Student: Here is the target, a flavohemoprotein from Planctomycetaceae: MLLALELMPVPMTTVETVRESYARCRQNPDFFDAFYDHFARKSSEIGPLFSNTDMQKQNELLSDAIVSLISFAKGDSAARQHIEEIRLSHDRYQLNIKPKWYPFWIEALLDTIKESDPDCTPELLENWQTVIQPGIDHILSFHSGVRRDESAE

And here is the starting binder, a nanobody: QVQLQESGGGLVQAGGSLRLSCAASGRTDSIFRMGWFRQAPGKEREFVAAISIEFGFTNYADSVKGRFTISRDNAKNTVYLQMNSLKPEDTAVYYCAAAVRRERGRIPRYWGQGTQVTVSS

Predicted complex (target, then binder):
Amino acid sequence: MLLALELMPVPMTTVETVRESYARCRQNPDFFDAFYDHFARKSSEIGPLFSNTDMQKQNELLSDAIVSLISFAKGDSAARQHIEEIRLSHDRYQLNIKPKWYPFWIEALLDTIKESDPDCTPELLENWQTVIQPGIDHILSFHSGVRRDESAE
Amino acid sequence: QVQLQESGGGLVQAGGSLRLSCAASGRTDSIFRMGWFRQAPGKEREFVAAISIEFGFTNYADSVKGRFTISRDNAKNTVYLQMNSLKPEDTAVYYCAAAVRRERGRIPRYWGQGTQVTVSS
């Protein structure tokens, strides 16, 4: 009935493929620290954001975010709630990824997957981006637009 | 490849201090992270501290936070672990580890042979 109104849903097989890839990456205990090395290299402005950060806690936040982004793609209610909390509560924590950093964040994640998943292919990297993009778009809707009730006409 | 040489272990009384050193040689330009793990008799090896080589980001296990400080000297390809306020529970073999960037697959980790730290009561 409402199938024509559905946006391009992420296939469950694509979500499962990415979840399995993440499990392989997690067998590498250096995965998260490698991510931040890649991320800080994307711009000289990024490294200083982490100079006074408890990186153990930051790695836990990254892990939670990745799991939530993967589960968000399949409509998981707990993941939806967590992604909504990220969207609404950026200002409660020091580390707030500005909208301009999210392309670099995605690139750094894909770079890290490439060197961490022995089964990585270009198609797998495309699947990763397809799976995480809906959650990232949702987070960025906090930053992305001027709504009609906000605009001066 | 990467070779790691630890030094600075020994016997110290509780409340004392030691500084461990780990010098890296070989293909050191691909190292992005170095750190320390420890293994007490009958226990599994556990993380202690690590430092990002290029950016200096540090990580500490909760059990050592505030007492141990990791640092690096890029000119010497060496990391140091300053261990203060030592406790008998810190007694272990301490292993240096280095994580190495590669183009594909699993990030390899290299290990030193370990140095004994013994803290007497």

Where do they meet?

Tutor: On a largely helical, acidic patch. Numbering sequentially along each chain, binder R33 in CDR1 and R101 and R109 in CDR3 form salt bridges among target D30, D33 and D37. Binder F32, F55 and F57 cover a stretch from target A34 past A40 to F50. Every structure and change in binding here is predicted, not measured. Each round mutates the best design so far, and only improvements carry forward.

Student: Will the target be bound less tightly after R to K at position 33 and F to V at position 55?

Tutor: Yes, far less tightly, by prediction. Binder K33 keeps the salt bridges to target D30 and D33. In CDR2, however, F55 lies against target D37, A40 and R41, whereas the smaller valine hardly reaches the surface. That lost packing is the likelier cause.

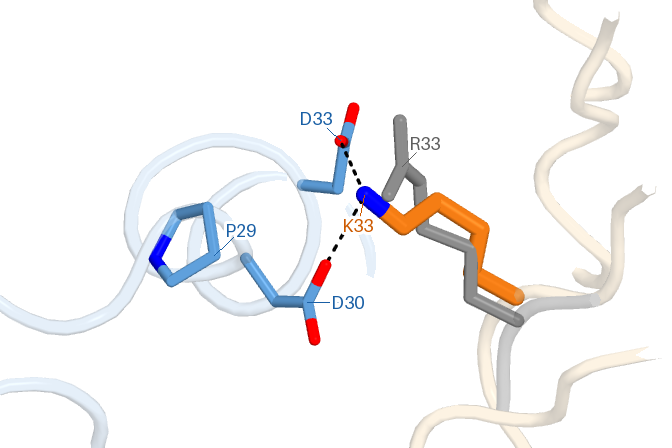
R to K at position 33 near target D30 and D33, with the old side chain gray, the new one orange and target residues blue. Each close-up shows one of several predicted models, with close polar atoms joined by dashes; the discussion ignores those that don't recur across predictions.

Student: After F to K at position 32, T to F at position 58 and I to K at position 107, is binding more or less avid?

Tutor: Much less avid, the prediction suggests, and the variant cannot be placed reliably. Binder F32 rests on target A34 and D37, and I107 on target N28, D30 and E115, while T58 is peripheral. Lysines may replace that packing poorly, even on an acidic surface.

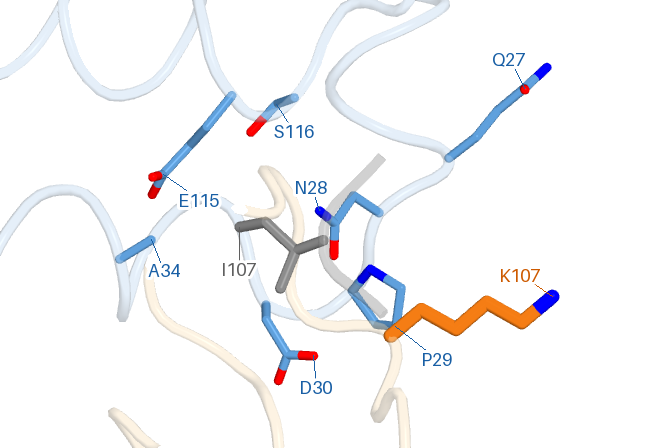
I to K at position 107, overlaid on the earlier pose, near target N28, D30 and E115.

Student: How does F to A at position 57 with R to L at position 101 fare?

Tutor: It is predicted to fare far worse, with no dependable arrangement. Binder F57 sits among target Y36, A40, G47, F50 and M55, a space alanine probably cannot fill. Leucine cannot reproduce the salt bridge from binder R101 to target D37. Either loss could matter.

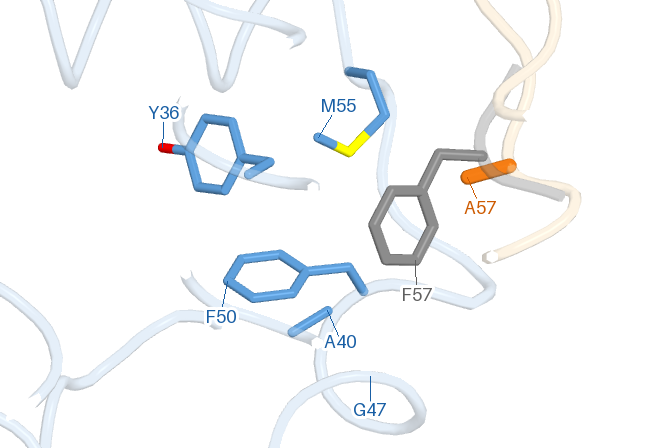
F to A at position 57, overlaid on the earlier pose, near target Y36, F50 and M55.

Student: Is A to K at position 99 with R to K at position 109 enhancing, neutral or detrimental?

Tutor: Strongly detrimental to predicted affinity, and the new contacts are uncertain. Both original CDR3 residues meet target D30, A99 by packing and R109 by a salt bridge. Lysine might crowd the first position or lack arginine's hydrogen-bonding geometry at the second.

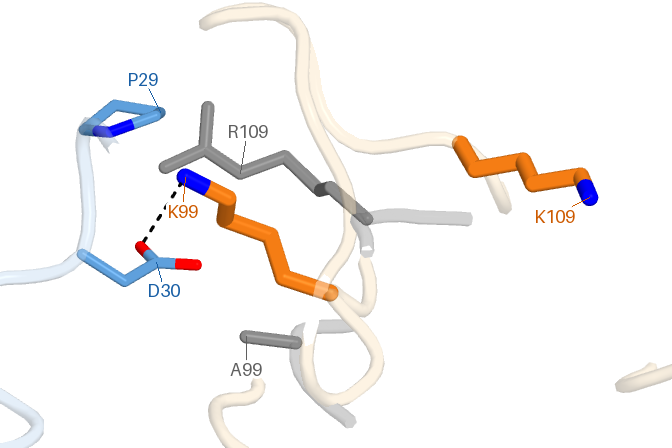
A to K at position 99 and R to K at position 109, near target P29 and D30.

Student: Is the target held less tightly after F to W at position 57 and R to N at position 109?

Tutor: Yes, much less tightly, as modelled. Short, neutral asparagine gives up binder R109's salt bridge to target D30 and perhaps its contact with target P29. Without a trustworthy structure, the tryptophan's part is unclear.

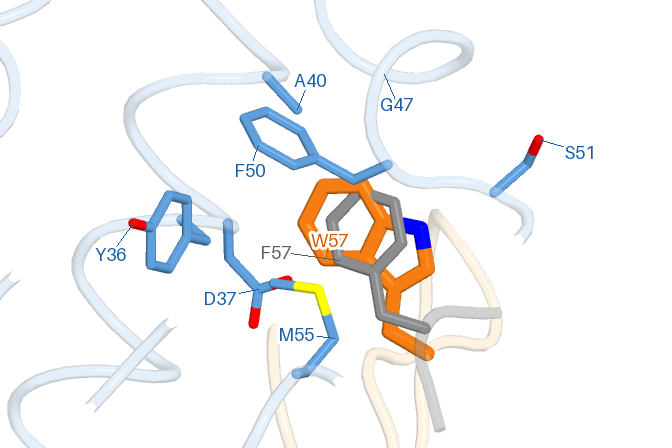
F to W at position 57, near target Y36, G47 and F50.

Student: More or less avid with F to T at position 57 and R to N at position 106?

Tutor: Far less avid, it seems from the prediction, and no clear binding mode emerges. Binder R106 only skims target N28, E115 and S116, so suspicion falls on trading the well-surrounded ring at 57 for a small, polar side chain.

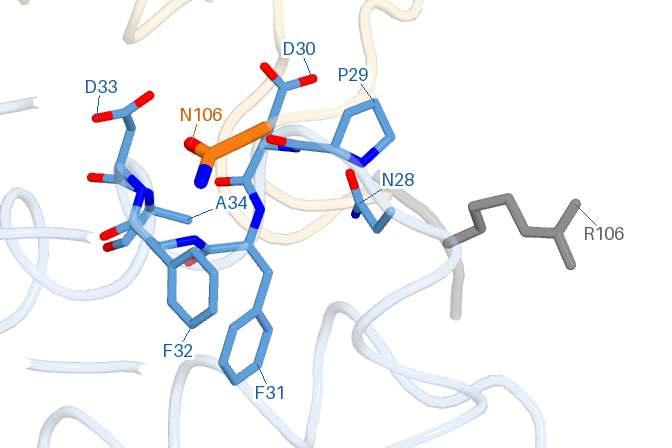
R to N at position 106, overlaid on the earlier pose, with target N28, P29 and D30.

Student: Briefly, how does E to W at position 54 with F to M at position 55 compare?

Tutor: Its computed binding is far worse, and its placement doubtful. Removing binder E54 relieves a like-charge encounter with target D37 but sacrifices a salt bridge to target R41. Flexible methionine may also cover this helix less well than a flat ring.

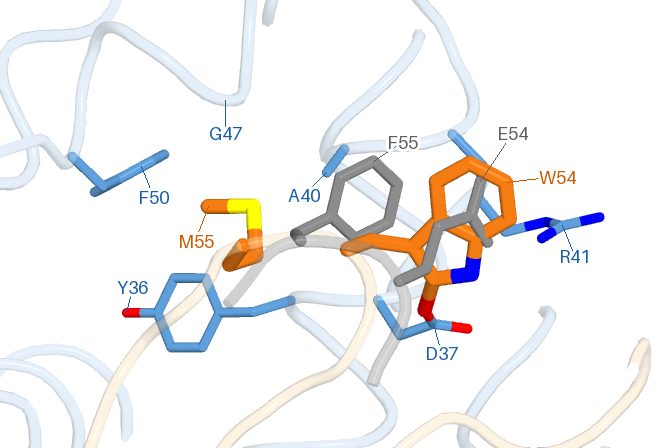
E to W at position 54 and F to M at position 55, near target D37, A40 and R41.

Student: How would you classify F to W at position 32, R to T at position 102 and R to G at position 104?

Tutor: Highly detrimental in the prediction, with no reliable complex to inspect. The two binder arginines only brush the target around E115. Tryptophan may be too bulky where binder F32 meets target A34 and D37, though losing two positive charges could also hurt.

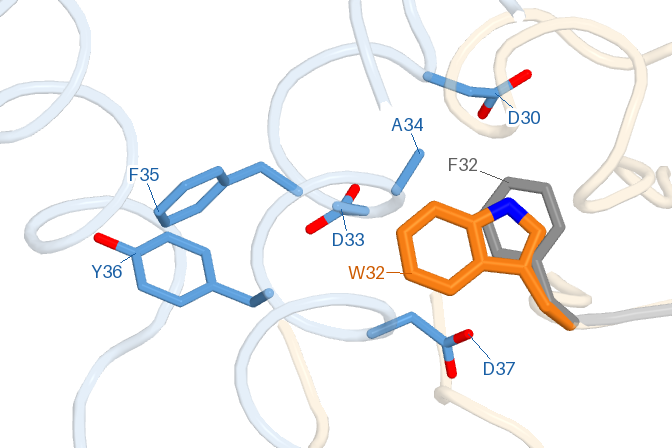
F to W at position 32, overlaid on the earlier pose, near target A34 and D37.

Student: Will binding be less tight after F to W at position 57 and R to G at position 104?

Tutor: No, it is predicted to be tighter, making this the best design so far. Binder W57 keeps the phenylalanine's contacts and adds a hydrogen bond to the backbone of target G47, which an indole NH allows. Position 104 has little contact either way. Elsewhere, binder E54 trades its salt bridge with target R41 for simple packing. Tryptophan plausibly supplies the gain, which would implicate the loss of R109 in its earlier pairing.

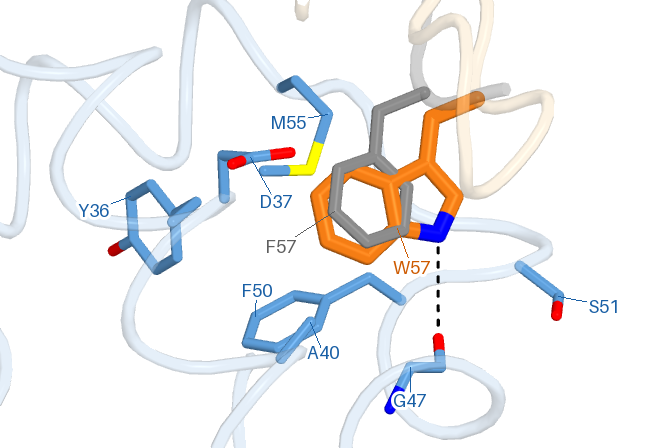
F to W at position 57, near target Y36, G47 and M55.

Student: After W to F at position 57 and G to P at position 105, does it bind more or less avidly?

Tutor: Much less avidly, as computed. The hydrogen bond to target G47 disappears. So does the backbone bond between binder G105 and target E115, and proline, which has no amide hydrogen, leans on target P118 instead. Binder I107 also loses its backbone bond to target N28.

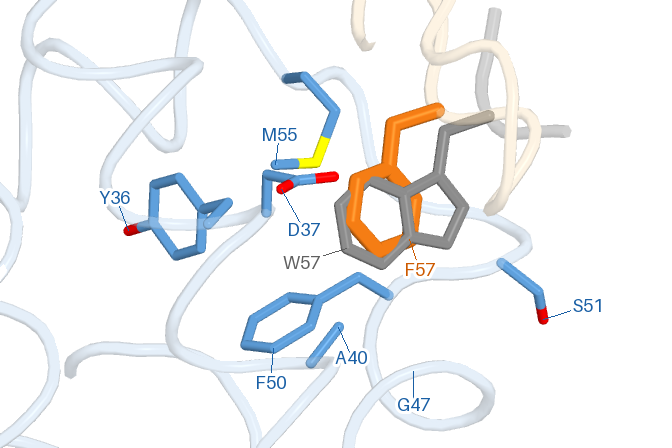
W to F at position 57, near target Y36, G47 and F50.

Student: How does the binder fare with F to L at position 32, I to V at position 107 and R to Q at position 109?

Tutor: Far worse by prediction, with its position on the target unresolved. Two packing side chains shrink, and glutamine cannot form a salt bridge with target D30. The blame cannot be apportioned.

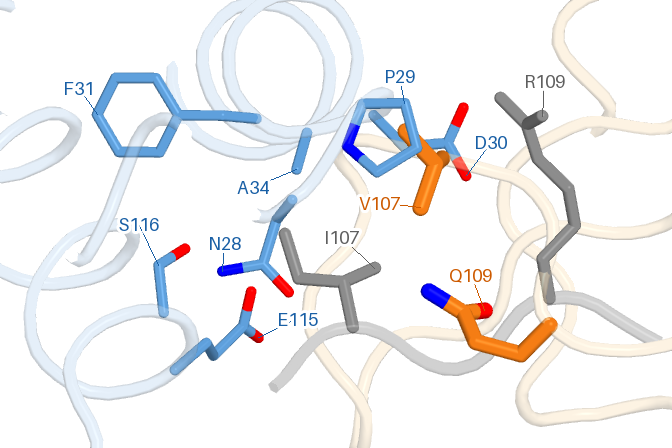
I to V at position 107 and R to Q at position 109, overlaid on the earlier pose, near target N28, P29 and D30.

Student: Classify W to F at position 57 with N to V at position 59: enhancing, neutral or detrimental?

Tutor: Very detrimental to modelled affinity. Binder V59 gains packing against target M55 and Q56, but the hydrogen bond to target G47 goes, along with CDR3's backbone bonds to target E115 and N28. Both reversions point toward tryptophan at 57, although neither isolates it.

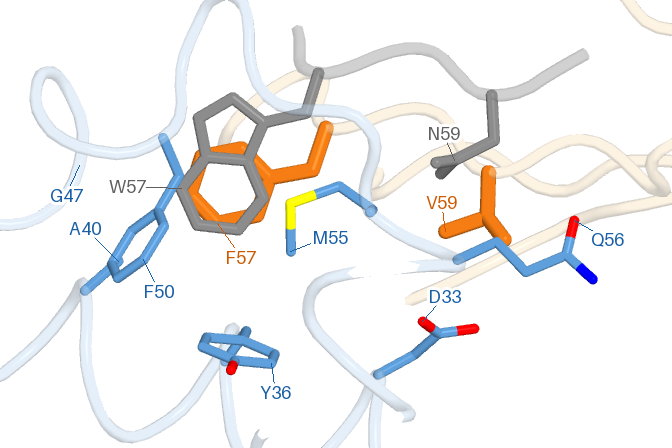
W to F at position 57 and N to V at position 59, near target G47, M55 and Q56.

Student: Will the target be bound less tightly after R to K at position 33 and R to T at position 102?

Tutor: No, tighter binding is expected, and both mutations carry forward. At this stage binder R33 pairs only with target D33, whereas lysine bridges target D30 too. Position 102 still just grazes target E115. The added bridge may explain the gain, and it suggests valine at 55 is the liability in the first round.

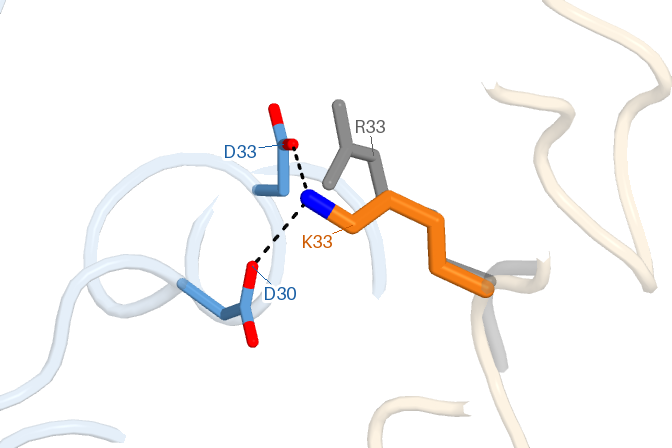
R to K at position 33, near target D30 and D33.

Student: Is binding more or less avid after F to H at position 55 and G to K at position 105?

Tutor: Far less avid, the prediction indicates. Binder H55 retains contact with target A40 but loses target D37 and R41. Binder K105 forfeits the backbone bond to target E115 and finds no salt bridge in return. Both losses may contribute.

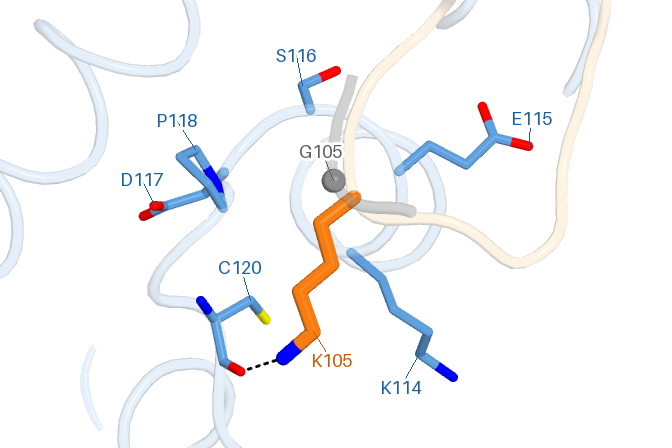
G to K at position 105, near target E115, D117 and P118.

Student: How does F to L at position 32 with A to G at position 99 fare against the best design so far?

Tutor: Much worse, as predicted, and the geometry is too uncertain to show why. Leucine may not match binder F32's coverage of target D33, A34 and D37, while glycine removes the methyl group beside target D30.

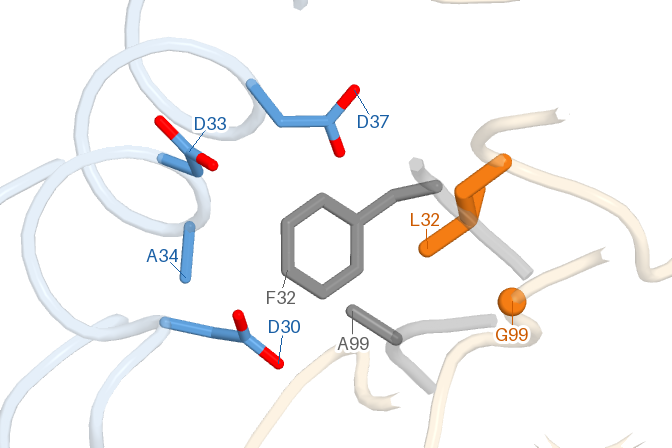
F to L at position 32 and A to G at position 99, near target D30, A34 and D37.

Student: Enhancing, neutral or detrimental: R to Y at position 101, G to R at position 104 and P to A at position 108?

Tutor: Enhancing for predicted affinity, so all three stay. Binder R101 pairs with target D37 but sits near the positive target R41. Neutral tyrosine hydrogen-bonds to D37, keeps contact with target E115 and adds target H38, probably easing repulsion. Positions 104 and 108 make no lasting contact, but may influence the loop's shape: the backbone bond to E115 shifts from binder R106 to I107, which also gains target A34 and leaves target D30.

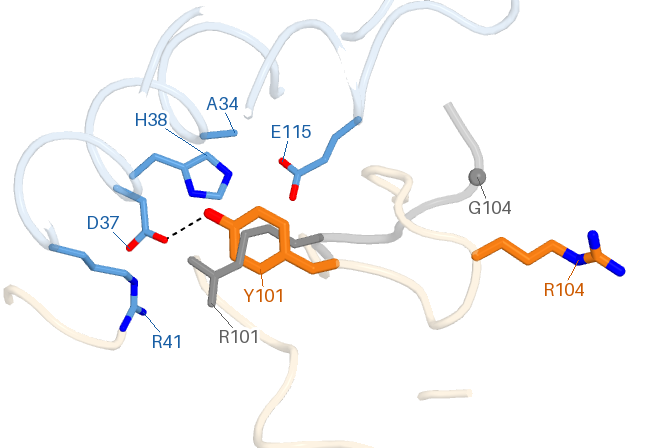
R to Y at position 101 and G to R at position 104, with target D37, H38, R41 and E115.

Student: Which design comes out best overall?

Tutor: That one, predicted to bind far better than the start, with a confidently modelled interface: QVQLQESGGGLVQAGGSLRLSCAASGRTDSIFKMGWFRQAPGKEREFVAAISIEFGWTNYADSVKGRFTISRDNAKNTVYLQMNSLKPEDTAVYYCAAAVYTERGRIARYWGQGTQVTVSS

It carries K33, W57, Y101, T102 and A108, with position 104 back to arginine.

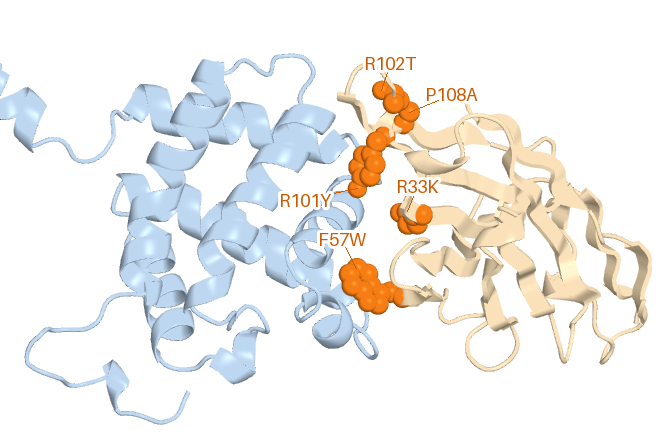
The whole final complex, with the target pale blue, the binder pale orange and side chains that differ from the start as orange spheres.

Student: So what does this target want from a binder?

Tutor: The mutations come in groups, so individual preferences are inferences. The predictions favor aromatic binder residues: F32 against target A34 and D37, F55 across target D37, A40 and R41, and W57 beside target Y36 and F50, donating a hydrogen bond to target G47. They favor positive charge in specific places, with binder K33 reaching target D30 and D33 and binder R109 also pairing with D30. At binder 101, near target R41, they lean toward a neutral, hydrogen-bonding ring. In CDR3 they also support keeping small A99 and G105, along with I107 and the loop's backbone bonds to target N28 and E115. They argue against shrinking the rings, enlarging position 32, neutralizing position 109, or adding lysines merely because the target patch is acidic.